Designing a nanobody against a RelE/ParE family toxin

The target is a RelE/ParE family toxin from a type II toxin-antitoxin system of Flavobacteriaceae. The site is a mostly helical surface with a strand along its edge, and the binder is a nanobody of 118 residues.

Target sequence: MIAILWTNRARNDYWQNISYLEEKWTLKEVYHFMDKVEAFLDLLANGNLAFKTTNYKFVYEVPVTKHVSLFYKVASDNSIELLRFWNSYQDPEKFTL

Starting nanobody: QVQLVESGGGLVQAGGSLRLSCAASRSINRLYIMGWYRQAPGKQRELVADILSPYFIDYADSVKGRFTIARDNAKNTAYLQMNSLKPEDTAVYYCNARYVGGKSRELWGQGTQVTVSS

Folding the sequences together gives this model.
């Protein structure tokens, strides 16, 4: 299995997305987001996900939900590093990797 | 009020195994991160392991590869499987549940003693 590594920024993004969904939507949307993330990480860990490339070498983007994209990096042959869970409702000028 | 009920501590020989359980007295939702902290005499309380979901797990470096945390949401219970136990693992183990949503909520168990003899 491929190791899934969480950066601090990805952890903070994940918590911020949960907080946003809980405040502005419902627990149903929170659980949906959590389930979608888990499903994608399971596919990544098993090597079964098709990738959308980005302008950055070895950095890939996957839509987790309609409004949230996961950005990740292939760090080695057997590890993937989670970089961002970017919510499209955020100011695009604040996006950084 | 939700309470955490711990079980599974005790005395074991070095190289042995124990399984700790932590059950919430009432249903808690999936936004509680559950885990264990431990405190040995004269030392600070330290994180051992916590879990939100199968791919969101954290372990202290000193226990990686020996301890496994798991969670059964239907039973509102977390489990800590402790293998290859060492005398250095001797401590009181405290179950913890912390709400990770927008509300400030945290629960602690009363602790269970784990003693590893050489």
């Amino acid at each position: 299995m491929i190791a899934i590594l969480w950066t601090n920024r990805a952890r903070n993004d994940y918590w911020q997305n949960i907080s946003y969904l809980e405040e502005k939507w419902t627990l149903k949307e929170v659980y949906h987001f959590m389930d979608k993330v888990e499903a994608f990480l399971d596919l990544l860990a098993n090597g079964n996900l098709a990738f959308k490339t980005t302008n950055y070498k070895f950095v890939y983007e996957v839509p987790v939900t309609k409004h949230v994209s996961l950005f990740y990096k292939v760090a080695s042959d057997n590890s993937i590093e989670l970089l961002r869970f970017w919510n499209s409702y955020q100011d695009p000028e604040k996006f950084t990797l | 009020q939700v309470q955490l009920v711990e079980s599974g501590g005790g005395l074991v020989q070095a190289g042995g195994s124990l399984r700790l359980s932590c059950a919430a007295s009432r249903s808690i939702n999936r936004l509680y991160i559950m885990g264990w902290y431990r405190q040995a005499p004269g030392k600070q309380r330290e994180l051992v392991a916590d879990i939100l979901s199968p791919y969101f797990i954290d372990y202290a470096d000193s226990v990686k590869g020996r301890f496994t945390i798991a969670r059964d949401n239907a039973k509102n219970t977390a489990y800590l499987q402790m293998n290859s136990l060492k005398p250095e693992d001797t401590a009181v183990y405290y179950c913890n549940a912390r709400y990770v949503g927008g509300k400030s909520r945290e629960l602690w168990g009363q602790g269970t003693q784990v003693t590893v003899s050489s």

The target's helices present aromatic and aliphatic side chains, including Y14, W15, I18, L27, Y31 and M34, among the charged R11, E22, D35, E38 and D42. Its strand adds I4 and W6. Numbering is sequential along each chain, without an antibody scheme, and residues belong to the binder unless described as the target's. Every structure and binding outcome here is computed rather than measured.

1. In the starting design, our first running best, R30 lies against target Y31 and forms a salt bridge with target D35. L52 touches target Y14, W15 and M34, F56 touches target W6, R11, Y14 and W15, and V100 meets target W15. If it acquires R30W, L52Y, F56D and V100I, which way does binding move? Result: Sharply downward, most likely. The mutant cannot be placed reliably on the target. Putting aspartate among aromatic rings is plausibly costly, but no single mutation can be blamed.

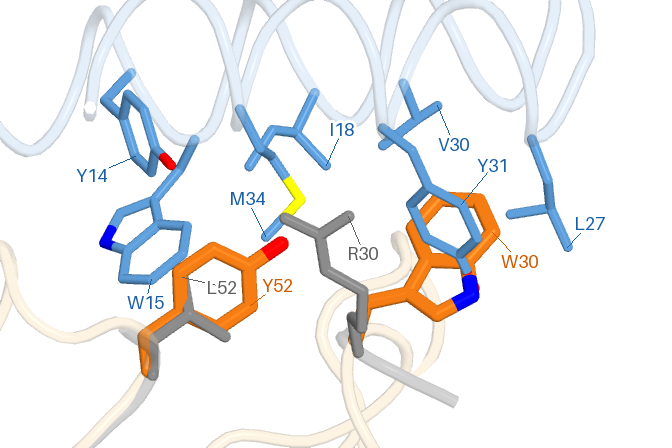
R30W and L52Y laid onto the earlier pose near target Y14, W15, Y31 and M34, with old side chains gray, new ones orange and target residues blue. Only one of the repeated predictions is pictured each time, with dashes for its possible hydrogen bonds; only those that persist from model to model count as bonds in the text.

2. N29 in CDR1 grazes target Y31, while the backbone of G102 in CDR3 hydrogen-bonds to target E22. Should a mutant with N29S and G102Q bind worse than the running best? Result: No, it is predicted to bind about the same, and we do not keep it. S29 hydrogen-bonds to target Y31, and Q102 retains the backbone bond while resting against target E22. These added contacts may only repay the cost of displacing water.

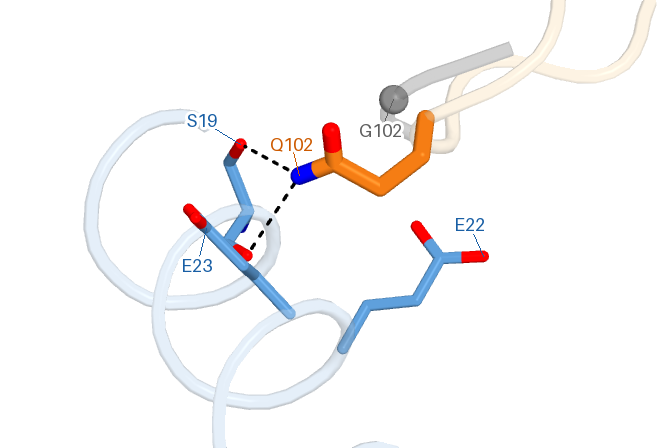
G102Q beside target S19, E22 and E23.

3. In CDR2, S53 has no lasting contact, and F56 sits against target W6, R11, Y14 and W15. How does a mutant with S53T and F56L compare with the running best? Result: It probably outperforms it, and both mutations carry forward. T53 brushes target Y14 and M34, while L56 keeps target W6 and Y14. R30 gains a backbone hydrogen bond to target Y31, and Y55 trades target A45 for I4. The loops may seat more comfortably, though we cannot say which mutation is responsible.

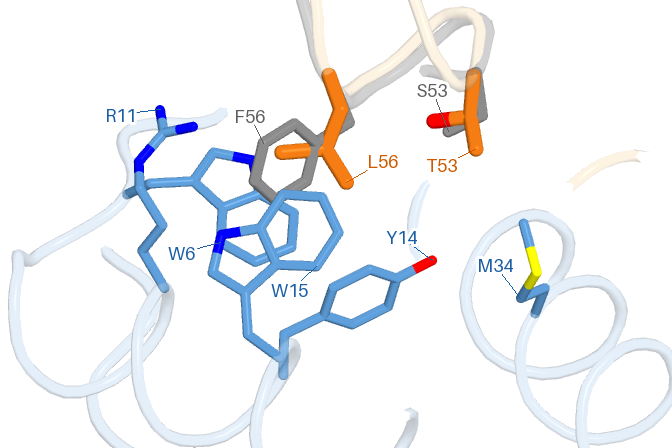
F56L and S53T with target W6, R11, Y14, W15 and M34.

4. N29 makes only glancing contact with target L27 and Y31. Is complex formation favored or disfavored by N29M? Result: Disfavored, according to the prediction, so N29 stays. M29 leans on target L27 and L56 reaches target W15, but R30 loses its backbone bond to target Y31. Accommodating methionine may disturb its neighbor more than the added hydrophobic contact is worth.

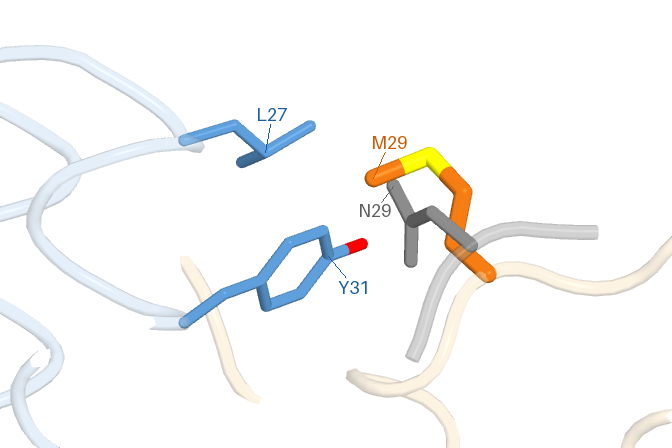
N29M next to target L27 and Y31.

5. L31 nestles among target I18, L27, V30 and M34, and P54 rests on target E38. Do L31I and P54V compromise recognition? Result: Yes, predicted recognition suffers badly, and we keep neither. I31 touches target Y31 in place of that hydrophobic patch, and V54 finds no stable partner. Hydrogen bonds from R30 to target Y31 and from Y99 to target E22 disappear. Branching nearer the backbone may fit poorly at position 31, or losing proline may loosen CDR2; this mutant cannot separate the two.

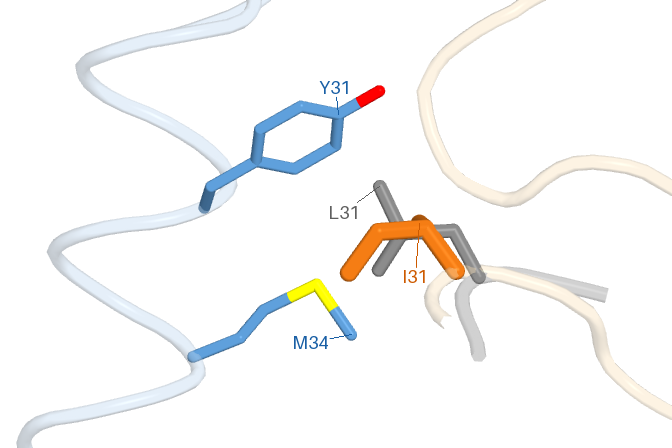
L31I near target Y31 and M34, with the old binder laid onto the new pose.

6. L52 contacts target W15 and M34, and L56 contacts target W6 and Y14. Suppose the running best acquires L52F and L56S: where does binding go? Result: Far downward, most likely, so the running best stands. The binder shifts, with F52 now against target W6, R11 and Y14 and S56 touching only target W6. Y32 picks up target W15 and I18, but L31 leaves target V30 and M34. Perhaps the small serine vacates an aromatic surface and the phenylalanine moves over to cover it.

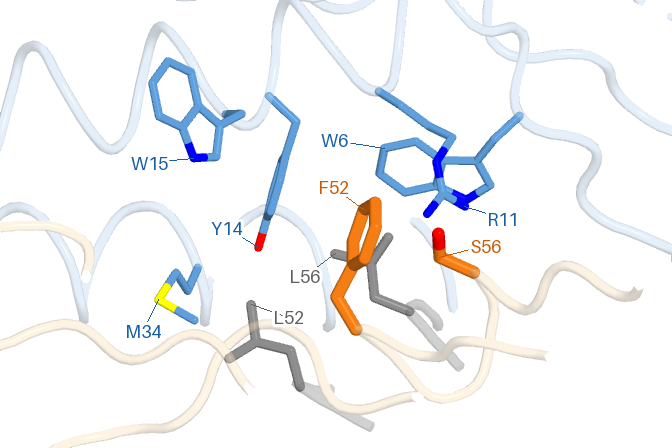
L52F and L56S among target W6, R11, Y14, W15 and M34.

7. R30 lies along target Y31, makes a backbone hydrogen bond to it, and pairs with target D35. Should we expect the R30W mutant to bind worse? Result: Yes, far worse in the prediction, and arginine stays. W30 touches target Y31 and M34, and N29 gains a hydrogen bond to target Y31, but the salt bridge and backbone bond are gone. Since this mutation stands alone, we can infer that a larger hydrophobic face is a poor substitute for arginine's polar interactions here.

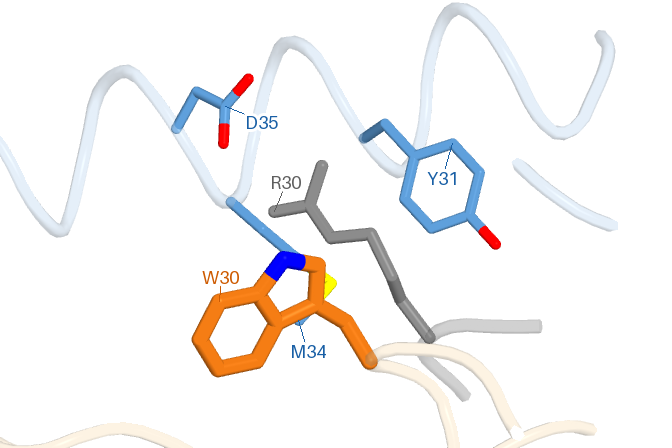
R30W with target Y31, M34 and D35.

8. L52 and L56 together cover target W6, Y14, W15 and M34. Y55 lies against target I4, E38, L41 and D42, with a hydrogen bond to target D42 and a backbone bond to target W6, while G102 bonds to target E22. How does a mutant with L52K, Y55F, L56R and G102Q measure up? Result: It probably underperforms the running best by a wide margin and is set aside. No dependable arrangement of the complex emerges. Placing charges on a hydrophobic surface and removing the tyrosine hydroxyl are both plausible causes.

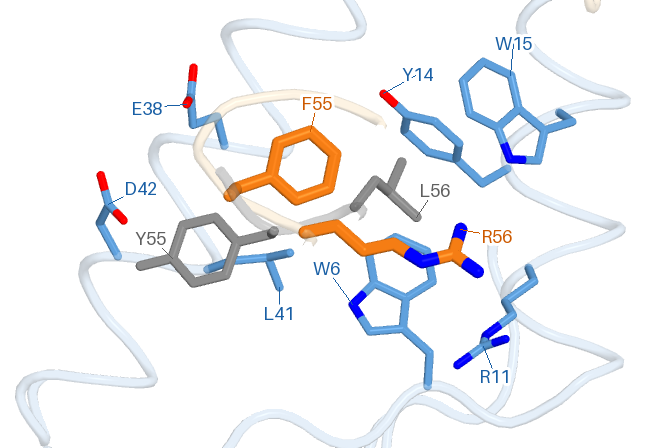
Y55F and L56R with target W6, Y14, W15, E38, L41 and D42.

9. L56 rests against target W6 and Y14. Does L56H favor or disfavor complex formation? Result: Neither; predicted formation is essentially unaffected, and L56 remains. H56 keeps those partners and adds target W15. T53 and the Y55 backbone gain hydrogen bonds to target E38, while P54 loses touch with it. The ring seems an adequate replacement for leucine, with its extra contacts perhaps offset by the cost of burying a more polar group.

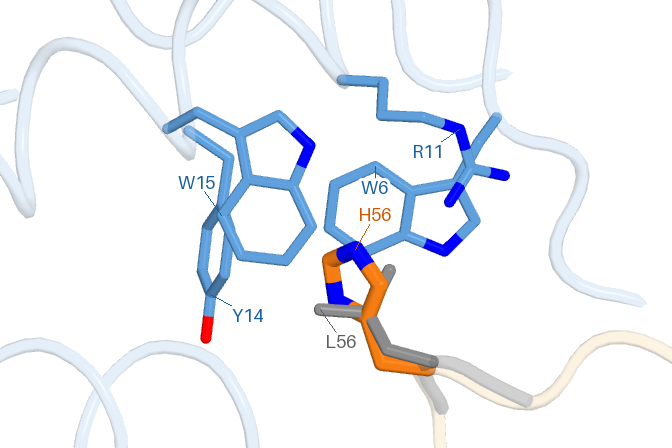
L56H beside target W6, R11, Y14 and W15.

10. R30 engages target Y31 and D35, while T53 only skims target Y14 and M34. Is recognition compromised by R30Y with T53I? Result: Yes, severely in the prediction, so neither carries forward. Y30 still touches target Y31 but lacks the salt bridge and backbone bond, and I53 merely grazes target W6, Y14, V37 and E38. The resemblance to R30W points toward the loss of arginine, although isoleucine may contribute.

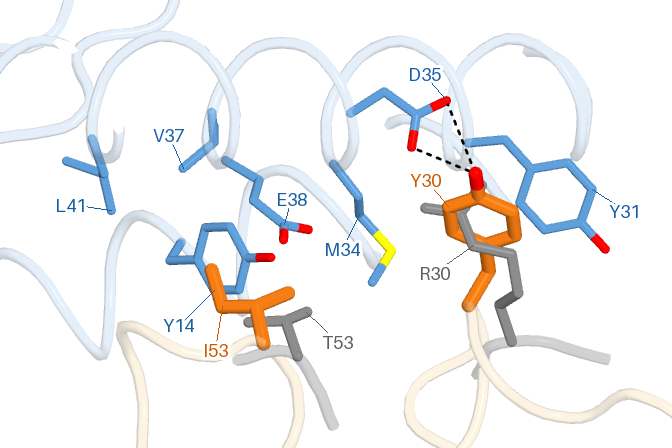
R30Y and T53I near target Y14, Y31, D35, V37 and E38.

11. L52 sits against target W15 and M34. If the running best acquires L52F alone, in which direction does binding move? Result: Upward, most likely, and this mutant becomes the running best. F52 holds both partners and adds target Y14. L56 reaches target W15, and R30 takes up contact with target M34 as L31 gives it up. The larger ring probably fills this aromatic patch better. Mutant 6 differs only by L56S, so its predicted loss traces to serine, at least alongside F52.

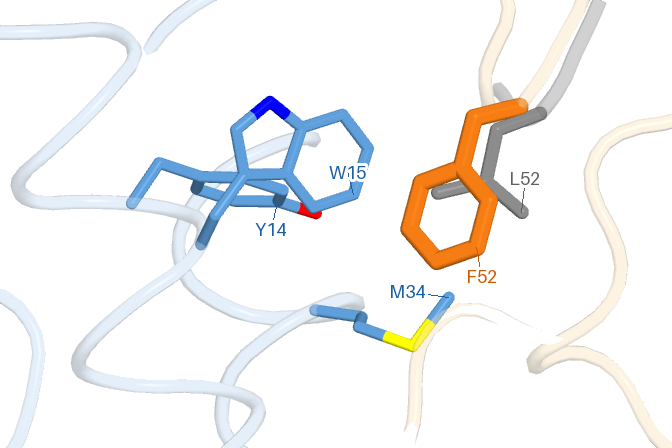
L52F with target Y14, W15 and M34.

12. L31 now touches target E22, L27 and V30, F52 touches target Y14, W15 and M34, and L56 touches target W6, Y14 and W15. G101 brushes target E22. Should a mutant with L31F, F52L, L56P and G101A bind worse? Result: Yes, it is expected to bind much worse, and we discard it. Its position on the target is too uncertain to read contacts from. F52L undoes a predicted gain, while proline may distort CDR2 and phenylalanine may crowd position 31.

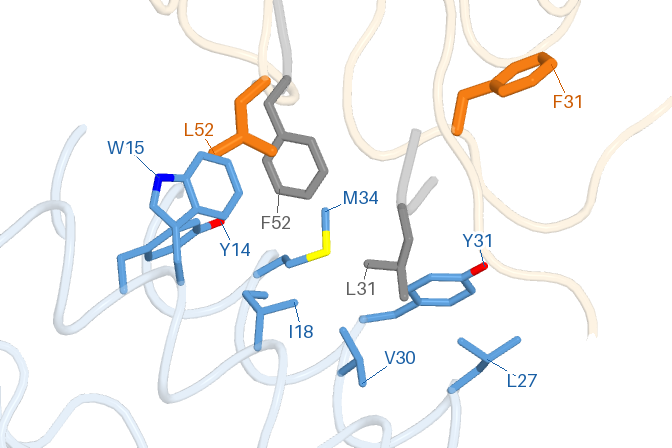
F52L and L31F laid onto the earlier pose, with target Y14, W15, L27, V30 and M34.

13. P54 rests on target E38, and I57 grazes target R11. Y99 hydrogen-bonds to target E22, which G101 scarcely reaches. How do P54E, I57K, Y99H and G101L affect the binder? Result: The mutant probably outperforms the running best, and all four carry forward. E54 makes a backbone hydrogen bond to target E38, K57 still only grazes target R11, H99 has no lasting contact, and L101 lies against target S19 and E22. F52 also reaches target I18, and T53 hydrogen-bonds to target E38. Added CDR3 surface and a better seated CDR2 may outweigh the lost tyrosine bond, but the credit belongs to the set.

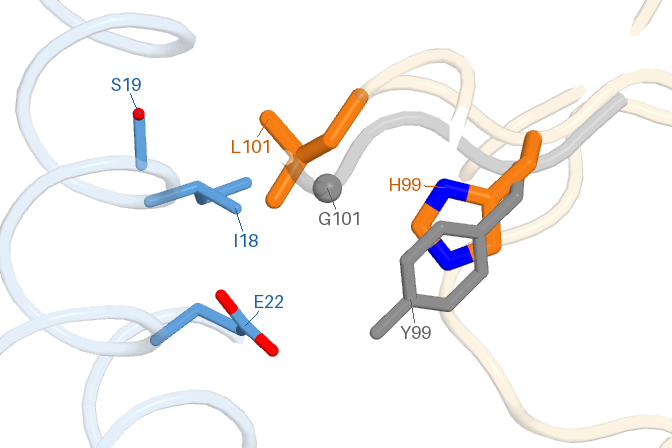
G101L and Y99H near target I18, S19 and E22.

14. T53 touches target E38 and hydrogen-bonds to it. Is the complex favored or disfavored by T53K? Result: Disfavored, as computed, so threonine stays. K53 forms salt bridges with target D35 and E38 and contacts target M34. However, E54 comes close to the like charge of target E38, R30 loses target M34 and its backbone bond to target Y31, and L31 loses target L27. The new ion pairs apparently do not repay the disturbance around them.

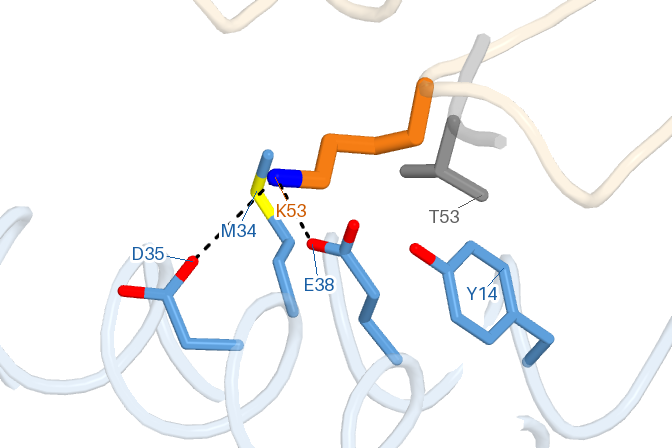
T53K among target Y14, M34, D35 and E38.

15. R30 engages target Y31, M34 and D35, and L31 meets target L27, V30 and Y31. Y55 contacts target I4, W6, E38, L41, D42 and A45, while L101 covers target S19 and E22. Do R30E, L31V, Y55S and L101D compromise recognition? Result: Yes, predicted recognition falls steeply, and the running best is unchanged. The mutant yields no trustworthy bound structure. The new acids may repel target D35 and E22, and the smaller residues probably give up packing, but these effects cannot be separated.

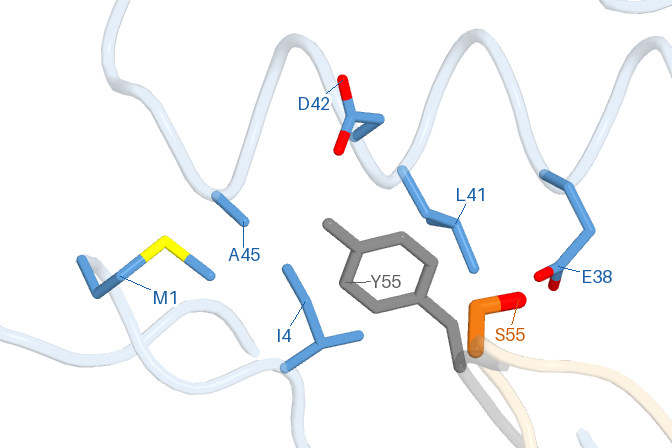
Y55S laid onto the earlier pose, with target M1, I4, E38, L41, D42 and A45.

16. N29 skims target L27 and Y31, and I33 rests on target W15. F52 contacts target Y14, W15, I18 and M34, and L56 contacts target W6, Y14 and W15. With N29G, I33R, F52T and L56F, which way would binding move? Result: Steeply downward, most likely, so none is kept. G29 brushes target Y31, R33 has no stable partner, and T52 hardly reaches target W15, while F56 preserves leucine's contacts. L31 also loses target L27 and Y31, and T53 its bond to target E38. Lost hydrophobic cover at positions 33 and 52 is a likely explanation, though neither is isolated.

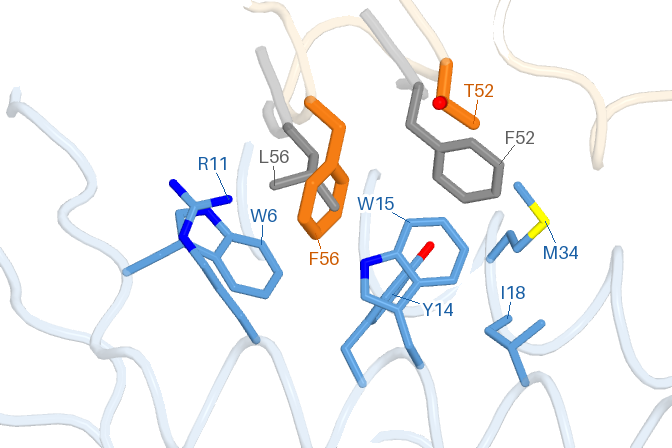
L56F and F52T with target W6, Y14, W15, I18 and M34.

17. K103 lies against target E22 and forms a salt bridge with it. Should the K103S mutant bind worse than the running best? Result: No, predicted binding is about the same, and K103 is retained. S103 makes no persistent contact. The bridge may add little because both charges are nearly as well satisfied by water.

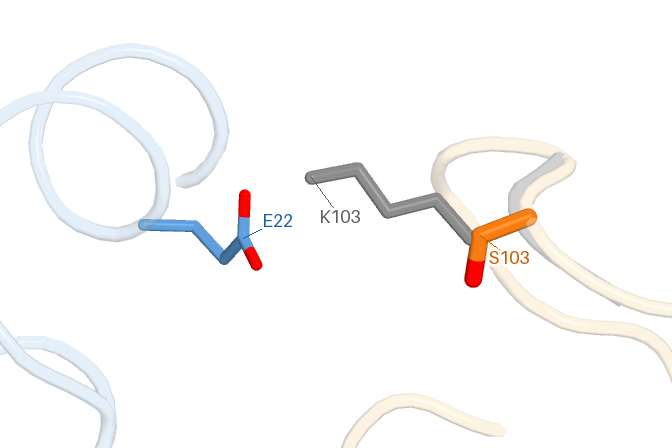
K103S and target E22.

18. D58 forms a salt bridge with target R11. How does D58G compare with the running best? Result: It probably matches it, and D58 stays. G58 no longer engages the target, which suggests that this ion pair is also dispensable. Seeing a salt bridge in a structure does not tell us what it is worth.

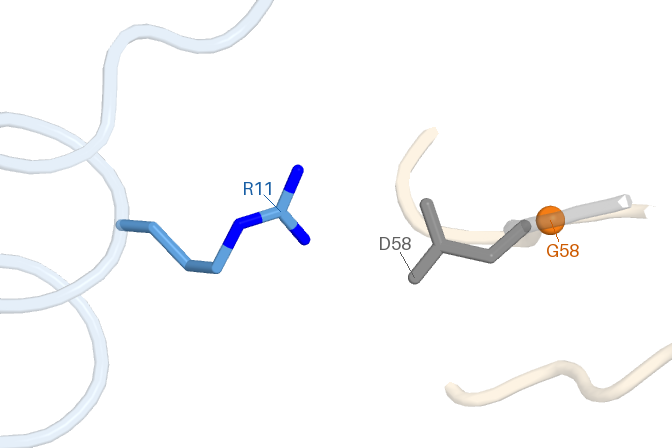
D58G and target R11.

The overall best is mutant 13, which differs from the start by L52F, S53T, P54E, F56L, I57K, Y99H and G101L. It is predicted to bind far better than the starting design, and its interface is modelled with confidence.

Final nanobody: QVQLVESGGGLVQAGGSLRLSCAASRSINRLYIMGWYRQAPGKQRELVADIFTEYLKDYADSVKGRFTIARDNAKNTAYLQMNSLKPEDTAVYYCNARHVLGKSRELWGQGTQVTVSS

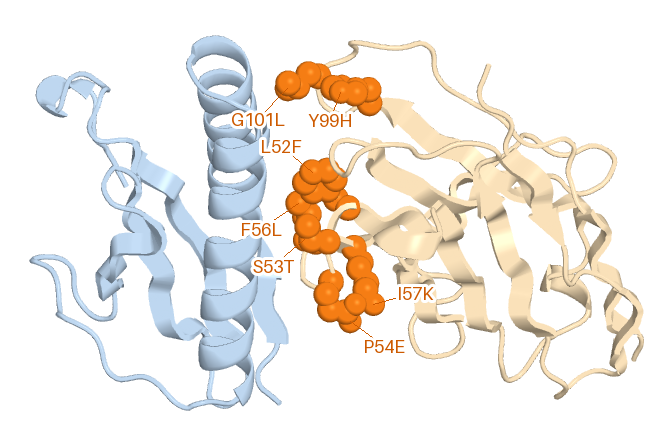
The whole final complex, with the target pale blue, the binder pale orange and side chains that differ from the start as orange spheres.

What, then, does this target want? The predictions favor hydrophobic cover over target W6, Y14, W15, I18 and M34. Phenylalanine is preferred to leucine at binder position 52, and position 56 wants a substantial side chain, with leucine and histidine serving about equally. I33 and V100 add cover on target W15. In CDR1, the predictions favor arginine at 30, lying along target Y31 and pairing with target D35.

L31 on the target's hydrophobic patch and Y55 between its strand and helix also look worth preserving, although both are changed only alongside other residues. Compact threonine at 53 suits target E38, and leucine at 101 belongs to a favored combination. The salt bridges from binder positions 58 and 103 can each be removed at little predicted cost.

The predictions argue against aromatics at 30, serine at 56, and long side chains such as methionine at 29 or lysine at 53, which gain contacts while costing R30 its backbone bond. Less directly, they discourage small polar or charged residues at 52 and charged ones at 33 and 56, where the binder faces the target's aromatic rings.